# Side-chain swaps in a minibinder against p300

An arginine, long and positively charged, stands out in this site on the histone acetyltransferase p300, among leucines, prolines and acidic residues. The binder is a helical, 75-residue minibinder. Every structure and binding outcome here is a computed prediction, and none comes from an assay.

Target sequence: MDSSSSSSSSSSSSSEDKKPELKLEPREEEGGRGRHPPPDLPGQSKRKIFKPEELRQSLMPTLEALYRQDPESLPFRQPVDPQLLGIPDYFDIVKNPMDLSTIKRKLDTGQYQEPWQYVDDIWLMFNNAWLYNRKTSRVYKYCSKLAEVFEDMPSRGWGTAAGGR

Starting binder: LEGMTIAEKREYVRRMVKKYIKIIEAKPPSPEPAARGADEEEVDRKLEEFLDKMERNGLSPEHVIFNFKYLLALQ

Co-folded model of the target and the binder:
Amino acid sequence: MDSSSSSSSSSSSSSEDKKPELKLEPREEEGGRGRHPPPDLPGQSKRKIFKPEELRQSLMPTLEALYRQDPESLPFRQPVDPQLLGIPDYFDIVKNPMDLSTIKRKLDTGQYQEPWQYVDDIWLMFNNAWLYNRKTSRVYKYCSKLAEVFEDMPSRGWGTAAGGR
Amino acid sequence: LEGMTIAEKREYVRRMVKKYIKIIEAKPPSPEPAARGADEEEVDRKLEEFLDKMERNGLSPEHVIFNFKYLLALQ
């Protein structure tokens, strides 16, 4: 019996000052949908289906721009092999490995439905590198350079198919 | 040379890694971190470990070269 039908109008808007260290939103659901931001924007944003070819045409240039960074892209061109490297803790720290070749394969095989999924993988790759590597290492510094290059790109690699907005 | 023996693959990997090391050492204005002879011996020992794994696990030379460059970038 799901209490999702719980009452919605209990406005106990107490003085939630400092949420403890939890990442919990102080505002409980109140209106029937509280799990995430207000409902979808005017219909277009959630039904837009990008064809794989459109995503590839739009996003591949941004991936190629990262590949062109030499030497900064070199540590990111293939998956890390922790067994070969002798770093067995890598997968304990990096739970979802990501690299440029994997992103390219996902673009080539239509595994992204929206541009933000591609951007999420790009940032996953960067965040993994910043998390695992020391700030003085080349991998860390190269990651920061790639992130600068990526952030300097115009938004045309994402969301330029904004026809209804 | 697709018909490389394992010994030829090992030598190829050594050459490519040493070429890469020369390139990255020539670029920085490092005042001779290479004056530490122990670093060279340590790198050589690690490279031989990688080559042993290449042979045991059937890894391609390209995979081994990539990961050794990665190892050097970890420091």
């Amino acid at each position: 019996m799901d209490s999702s039908s719980s009452s919605s109008s209990s406005s106990s808007s107490s003085s939630e000052d400092k949420k403890p260290e939890l990442k919990l939103e102080p505002r409980e659901e109140e209106g029937g949908r509280g799990r995430h931001p207000p409902p979808d924007l005017p219909g277009q944003s959630k039904r837009k289906i990008f064809k794989p070819e459109e995503l590839r045409q739009s996003l591949m240039p941004t991936l190629e721009a990262l590949y062109r960074q030499d030497p900064e892209s070199l540590p990111f061109r293939q998956p890390v092999d922790p067994q070969l490297l002798g770093i067995p803790d890598y997968f304990d720290i990096v739970k979802n490995p990501m690299d440029l070749s994997t992103i390219k394969r996902k673009l080539d095989t239509g595994q992204y439905q929206e541009p933000w999924q591609y951007v999420d993988d790009i940032w996953l790759m960067f965040n993994n590198a910043w998390l695992y590597n020391r700030k003085t290492s080349r991998v860390y510094k190269y990651c920061s350079k790639l992130a600068e290059v990526f952030e300097d790109m115009p938004s045309r690699g994402w969301g330029t198919a904004a026809g209804g907005r | 040379l697709e018909g490389m023996t394992i010994a030829e693959k090992r030598e190829y990997v050594r050459r490519m890694v040493k070429k890469y090391i020369k390139i990255i050492e020539a670029k920085p204005p490092s005042p001779e971190p290479a004056a530490r002879g122990a670093d060279e011996e340590e790198v050589d020992r690690k490279l031989e470990e990688f080559l042993d794994k290449m042979e045991r696990n059937g890894l391609s030379p390209e995979h081994v070269i990539f990961n050794f460059k990665y190892l050097l970038a970890l420091q």

At the start, binder Phe50, Lys53, Leu59 and Asn67 gather around p300 Leu84, while His63, Phe66, Tyr70 and Ala73 extend the interface along the binder's fourth helix. Each step is compared with the reference, the best design so far.

## Asparagine 67 to valine, leucine 74 to lysine

How would you describe the impact of asparagine 67 to valine with leucine 74 to lysine?

Strongly negative, the prediction says. In helix 4, binder Asn67 rests on p300 Leu84, and binder Leu74 grazes p300 Tyr132, Asn133, Ser137 and Val139. The variant cannot be placed reliably, so neither swap can be singled out. Both are dropped.

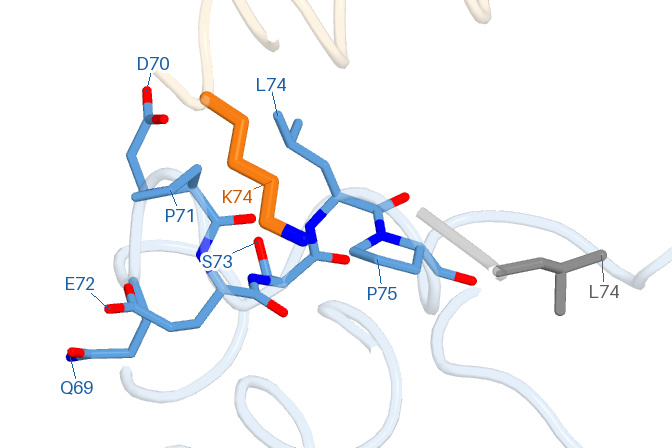
Leucine 74 to lysine, overlaid on the earlier pose near p300 Asp70 to Pro75, with the old side chain gray, the new one orange and target residues blue. These views use one predicted model apiece and draw its polar contacts as dashes; only those that persist from model to model count as bonds in the text.

## Alanine 38 to phenylalanine

Would ordering alanine 38 to phenylalanine give me a better binder?

Yes, a better one is predicted. The binder's loop alanine has no lasting contact, whereas phenylalanine lies against p300 Arg138. Aromatic rings pair well with arginine's flat, charged end, which may explain the gain. This becomes the reference.

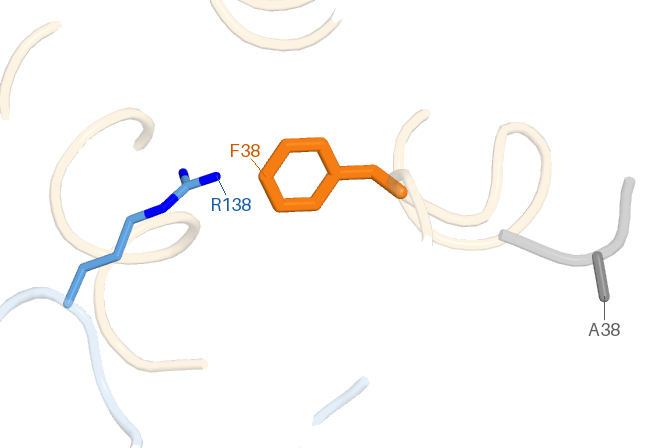
Alanine 38 to phenylalanine beside p300 Arg138, with the old binder overlaid on the new pose.

## Phenylalanine 38 to proline, leucine 71 to methionine

How do phenylalanine 38 to proline and leucine 71 to methionine change binding?

They severely erode predicted binding. Binder Phe38 covers p300 Arg138 and binder Leu71 meets p300 Leu85, but the variant finds no convincing fit. Losing the ring plausibly hurts, though methionine may contribute. Neither is kept.

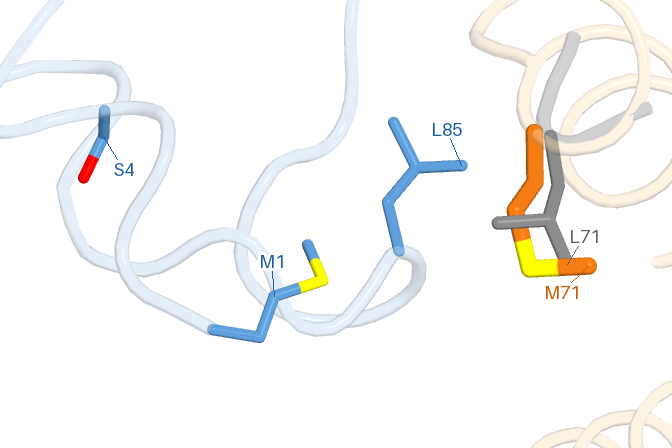
Leucine 71 to methionine, with p300 Met1, Ser4 and Leu85.

## Valine 64 to tryptophan

What verdict would you give valine 64 to tryptophan?

Very unfavourable; modelled binding goes far down. Binder Val64, in helix 4, only brushes p300 Leu84, and tryptophan leaves no dependable pose. Its bulk may crowd the interface or the binder's own helices. Valine stays.

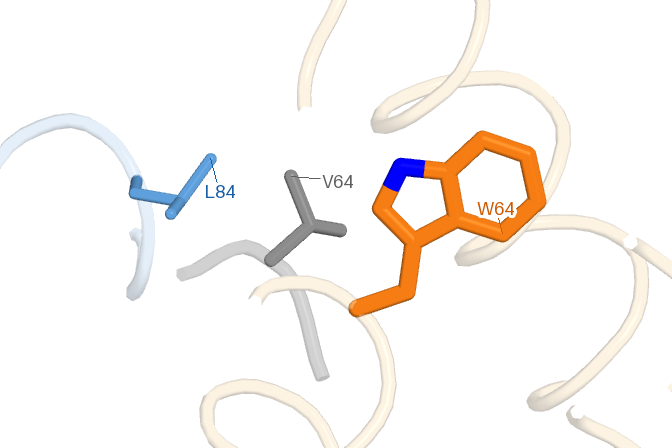
Valine 64 to tryptophan near p300 Leu84.

## Histidine 63 to leucine

Histidine 63 to leucine: good idea or bad idea?

Bad idea; predicted binding drops. Binder His63, in helix 4, touches and hydrogen-bonds to p300 Asp81, while leucine holds no steady contact. A hydrocarbon cannot hydrogen-bond to a carboxylate, which probably explains the loss. Histidine stays.

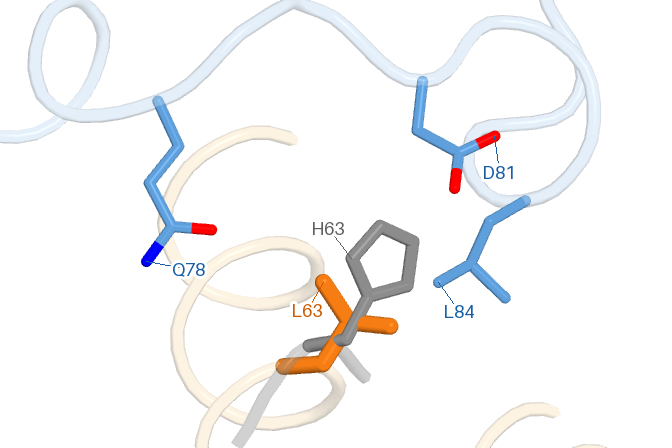
Histidine 63 to leucine, with p300 Gln78, Asp81 and Leu84.

## Tyrosine 70 to phenylalanine, leucine 72 to methionine

Briefly, what do tyrosine 70 to phenylalanine and leucine 72 to methionine do to binding?

They impair it greatly in the model, leaving no trustworthy pose. Binder Tyr70 nestles among p300 Pro75, Val80, Leu85 and Val139, while binder Leu72 skims p300 Arg138. The lost tyrosine hydroxyl is a suspect, but this step does not isolate it. Both swaps are dropped.

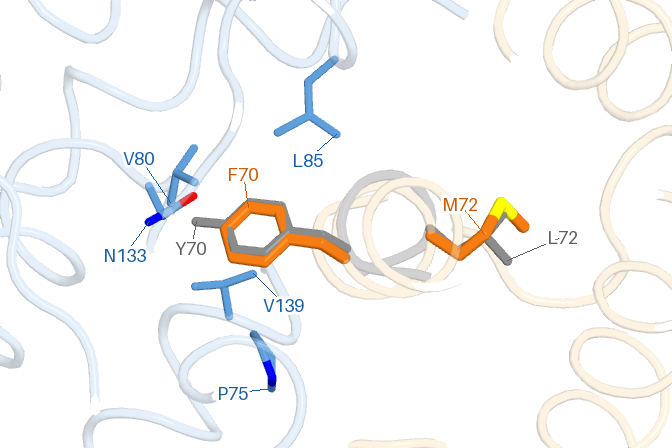
Tyrosine 70 to phenylalanine and leucine 72 to methionine, overlaid on the earlier pose with p300 Pro75, Val80, Leu85, Asn133 and Val139.

## Proline 33 to aspartate, leucine 74 to alanine

What is the impact of proline 33 to aspartate with leucine 74 to alanine?

Strongly positive, by prediction, and both enter the reference. In helix 2, binder Pro33 has no stable partner, but aspartate forms a salt bridge with p300 Lys141. Binder position 74 remains marginal, grazing p300 Asn133, Ser137 and Val139.

Elsewhere, binder Ile23 now meets p300 Pro71, binder Lys27 pairs with p300 Glu72, and binder Pro29 reaches p300 Arg138. The wider interface probably helps, though the credit cannot be divided between the swaps.

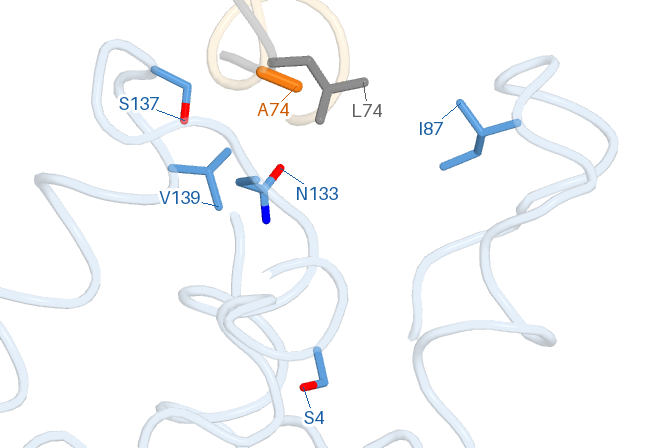
Leucine 74 to alanine, with p300 Ile87, Asn133, Ser137 and Val139.

## Arginine 56 to glutamate

Would ordering arginine 56 to glutamate give me a better binder than I have now?

No, an equivalent one is expected. Neither side chain at this helix 3 position engages p300 steadily, so the charge reversal seems to go unnoticed. The reference stands.

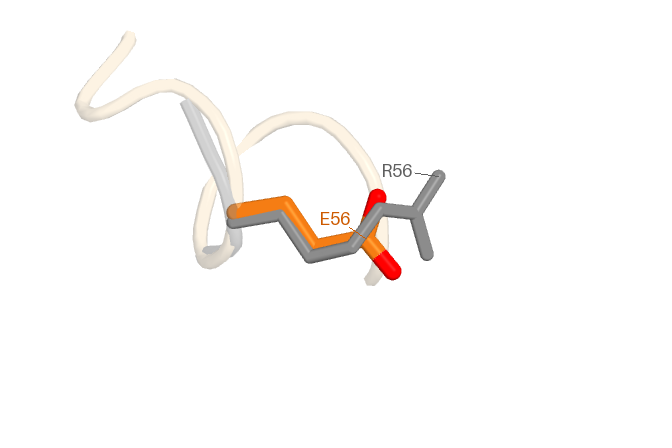
Arginine 56 to glutamate, with the old binder overlaid on the new pose and no target residue close enough to draw.

## Lysine 69 to leucine

How does lysine 69 to leucine change binding?

It boosts predicted binding and joins the reference. Binder Lys69, in helix 4, lacks a steady partner, whereas leucine settles against p300 Leu74, plausibly burying hydrophobic surface.

Binder Ile23 and Ile24 also gain contact with p300 Asp70 and Leu74 respectively, and binder Asp33 adds a backbone hydrogen bond to p300 Arg138. In exchange, binder Phe66 leaves p300 Pro75 and Val80, and binder Asn67 leaves p300 Leu85.

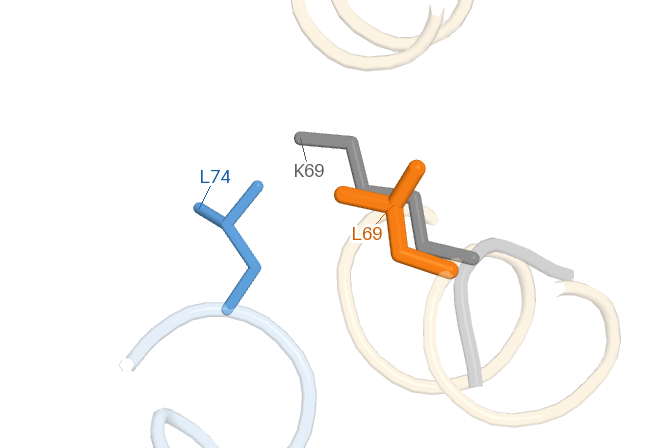
Lysine 69 to leucine beside p300 Leu74.

## Glutamate 62 to arginine

What is your verdict on glutamate 62 to arginine?

Neutral; computed binding is flat. Binder Glu62, in helix 4, leans on p300 Gln78, while arginine only skims p300 Arg77 and Gln78. That contact appears to matter little, and glutamate stays.

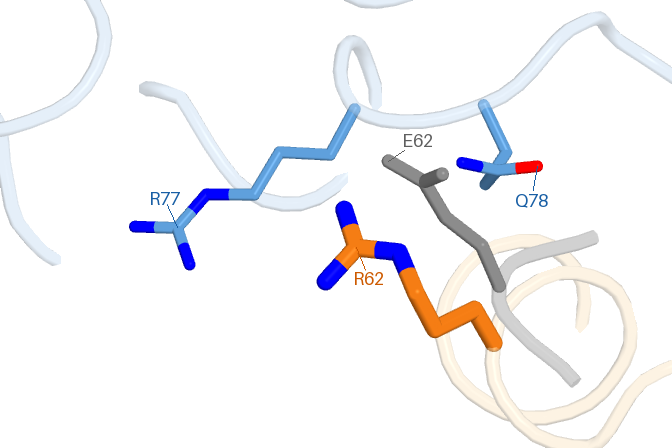
Glutamate 62 to arginine, with p300 Arg77 and Gln78.

## Leucine 71 to valine

Leucine 71 to valine: good idea or bad?

Neither, really. Predicted binding holds steady. The shorter helix 4 side chain almost lets go of p300 Leu85, but binder Asn67 picks that residue up and binder Glu62 hydrogen-bonds to p300 Gln78, perhaps compensating. Leucine stays.

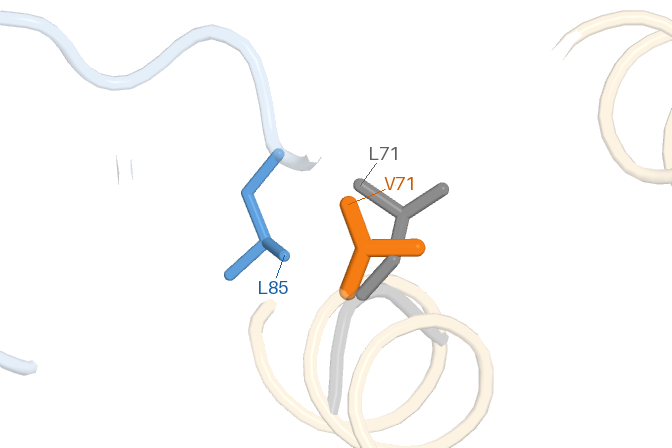
Leucine 71 to valine beside p300 Leu85.

## Lysine 27 to histidine

Briefly: lysine 27 to histidine and binding?

No predicted effect. This binder loop position keeps touching p300 Pro71 but loses its salt bridge to p300 Glu72, while binder Glu62 gains a hydrogen bond to p300 Gln78. The bridge looks dispensable. The reference is unchanged.

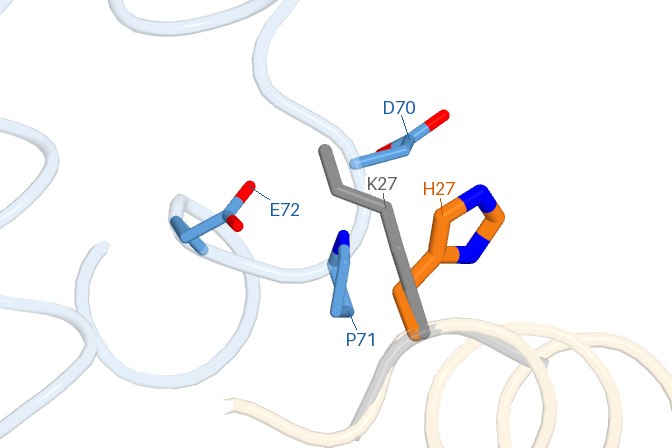
Lysine 27 to histidine, with p300 Asp70, Pro71 and Glu72.

## Phenylalanine 50 to leucine

How would you describe the impact of phenylalanine 50 to leucine?

Negligible, the model suggests, so phenylalanine stays. In helix 3, binder Phe50 spans p300 Leu84 and Leu85, while leucine reaches only the former. Binder Tyr70 also loses p300 Leu85, but binder Asn67 gains it. New hydrogen bonds, from binder Lys53 to the p300 Leu84 backbone and binder Glu62 to p300 Gln78, may help balance the losses.

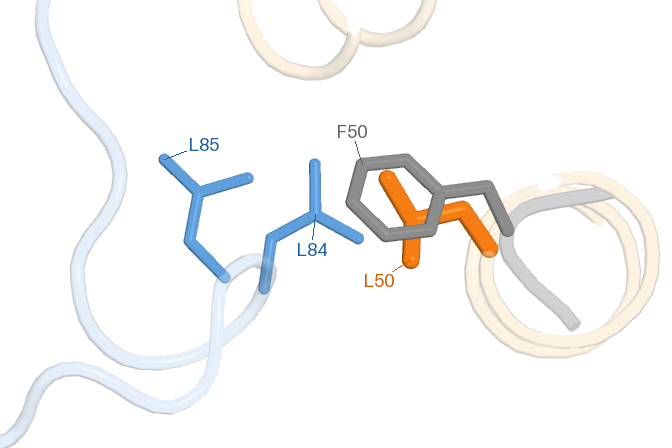
Phenylalanine 50 to leucine, with p300 Leu84 and Leu85.

## Lysine 27 to tyrosine

Would lysine 27 to tyrosine give me a better binder?

No, the prediction is an equivalent binder. Tyrosine rests on p300 Pro71 as lysine does, without the charge to pair with p300 Glu72. Covering the proline may be enough here. Lysine stays.

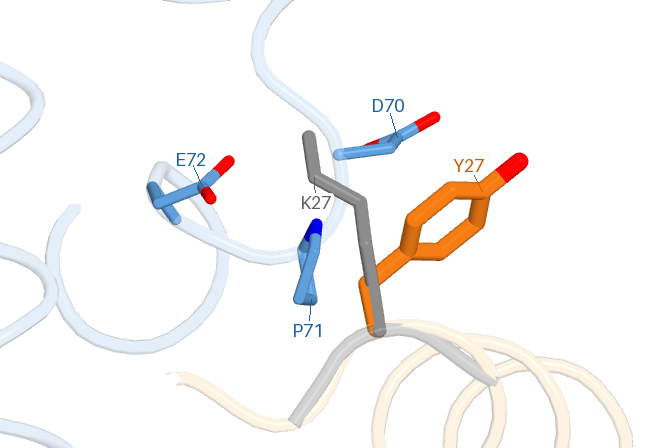
Lysine 27 to tyrosine, with p300 Asp70, Pro71 and Glu72.

## Aspartate 33 to asparagine, alanine 73 to arginine

How do aspartate 33 to asparagine and alanine 73 to arginine change binding?

They sharply erode modelled binding, and no credible pose remains. Binder Asp33 contacts p300 Arg138 and pairs with p300 Lys141, while binder Ala73 bonds backbone to backbone with p300 Arg138 and Val139. Removing an acid and adding a base near this positive patch could each hurt. Neither is kept.

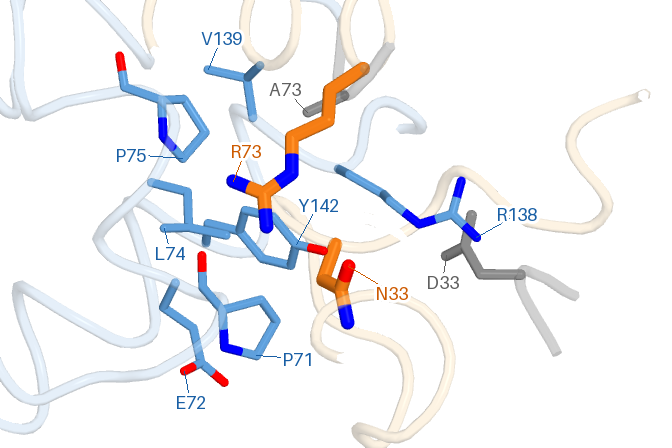
Alanine 73 to arginine and aspartate 33 to asparagine, overlaid on the earlier pose with p300 Leu74, Pro75, Arg138, Val139 and Tyr142.

## Lysine 27 to arginine

What verdict does lysine 27 to arginine get?

Neutral; expected binding is level. Arginine preserves the contact with p300 Pro71 and the salt bridge to p300 Glu72, and adds a hydrogen bond to the p300 Asp70 backbone. The extra bond brings no evident benefit, so lysine remains.

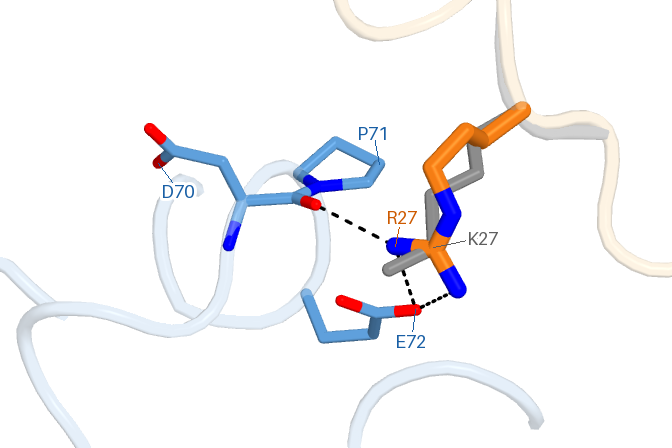
Lysine 27 to arginine, with p300 Asp70, Pro71 and Glu72.

## Alanine 73 to leucine

Is alanine 73 to leucine a good idea or a bad one?

Neither; predicted affinity holds. Near the end of helix 4, leucine keeps alanine's backbone bonds and its contact with p300 Arg138, and also reaches p300 Pro75 and Tyr142. Binder Ile24 gains a backbone hydrogen bond to p300 Arg138 but leaves p300 Pro71. Binder Ser30 loses its bond to p300 Lys141, and binder Phe38 comes off p300 Arg138. These changes may cancel, and alanine stays.

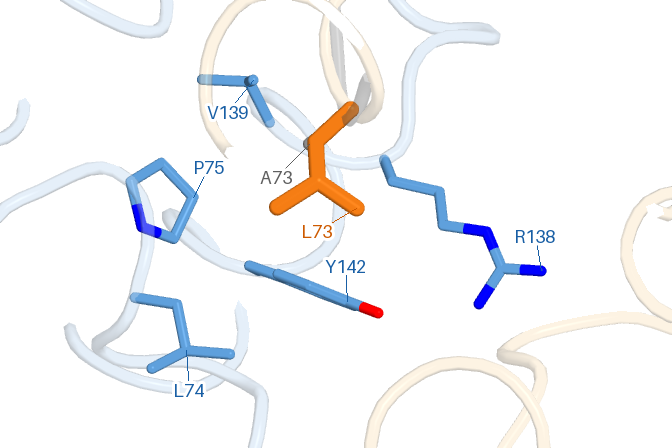
Alanine 73 to leucine, with p300 Leu74, Pro75, Arg138, Val139 and Tyr142.

## Leucine 69 to isoleucine

Briefly: leucine 69 to isoleucine and binding?

No effect is predicted. Both side chains sit against p300 Leu74, although binder Ile24 loses touch with it. Hydrophobic character seems to count for more than branching. Leucine stays.

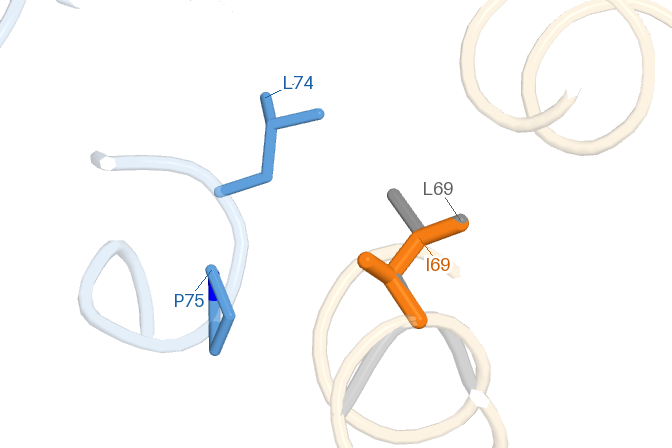
Leucine 69 to isoleucine, with p300 Leu74 and Pro75.

## Leucine 59 to tyrosine

What impact does leucine 59 to tyrosine have?

Negligible, as computed. Either residue in this binder loop lies against p300 Leu84, and the larger ring finds no new partner. The reference stands.

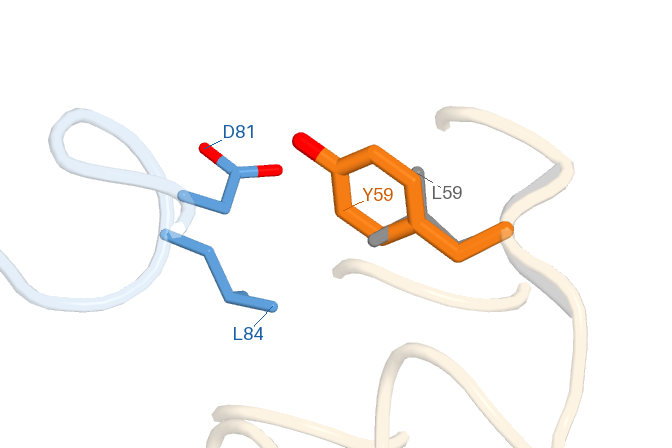
Leucine 59 to tyrosine, with p300 Asp81 and Leu84.

## The overall best design

Which variant ranks highest?

The one combining alanine 38 to phenylalanine, proline 33 to aspartate, leucine 74 to alanine and lysine 69 to leucine. It is predicted to bind far better than the start, with a confidently modelled interface.

Final binder: LEGMTIAEKREYVRRMVKKYIKIIEAKPPSPEDAARGFDEEEVDRKLEEFLDKMERNGLSPEHVIFNFLYLLAAQ

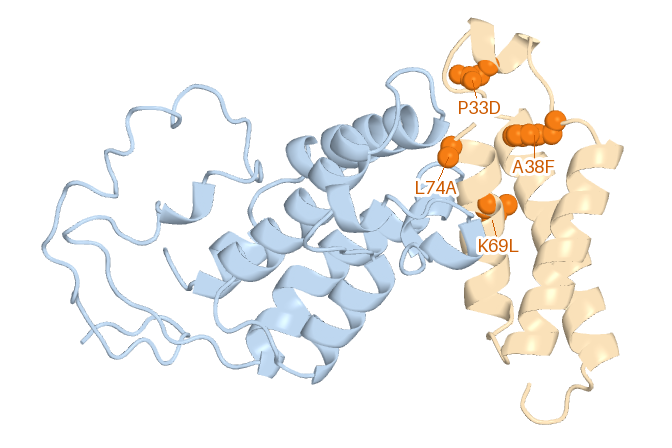
The whole final complex, with p300 pale blue, the binder pale orange and side chains that differ from the start as orange spheres.

## What does p300 want from a binder?

The predictions favour a fourth helix that mixes packing with hydrogen bonds. Binder His63 bonds to p300 Asp81, and binder Asn67 to the backbone of p300 Pro79 and Asp81. Binder Tyr70 sits among hydrophobic residues and bonds to p300 Asn133, while leucine or isoleucine at binder position 69 covers p300 Leu74.

Around p300 Arg138 and Lys141, they favour an aromatic ring at binder position 38, backbone bonds from position 73, and aspartate at 33, whose gain comes together with alanine at 74. Binder positions 27, 56 and 62 tolerate changes of charge, and 50, 59 and 71 each accept another hydrophobic side chain.

They argue against tryptophan at binder position 64 and leucine at 63. On the less certain evidence of paired swaps, they also disfavour positive charge at 73 or 74, proline at 38, and removing the polar groups at 67 and 70 or the charge at 33.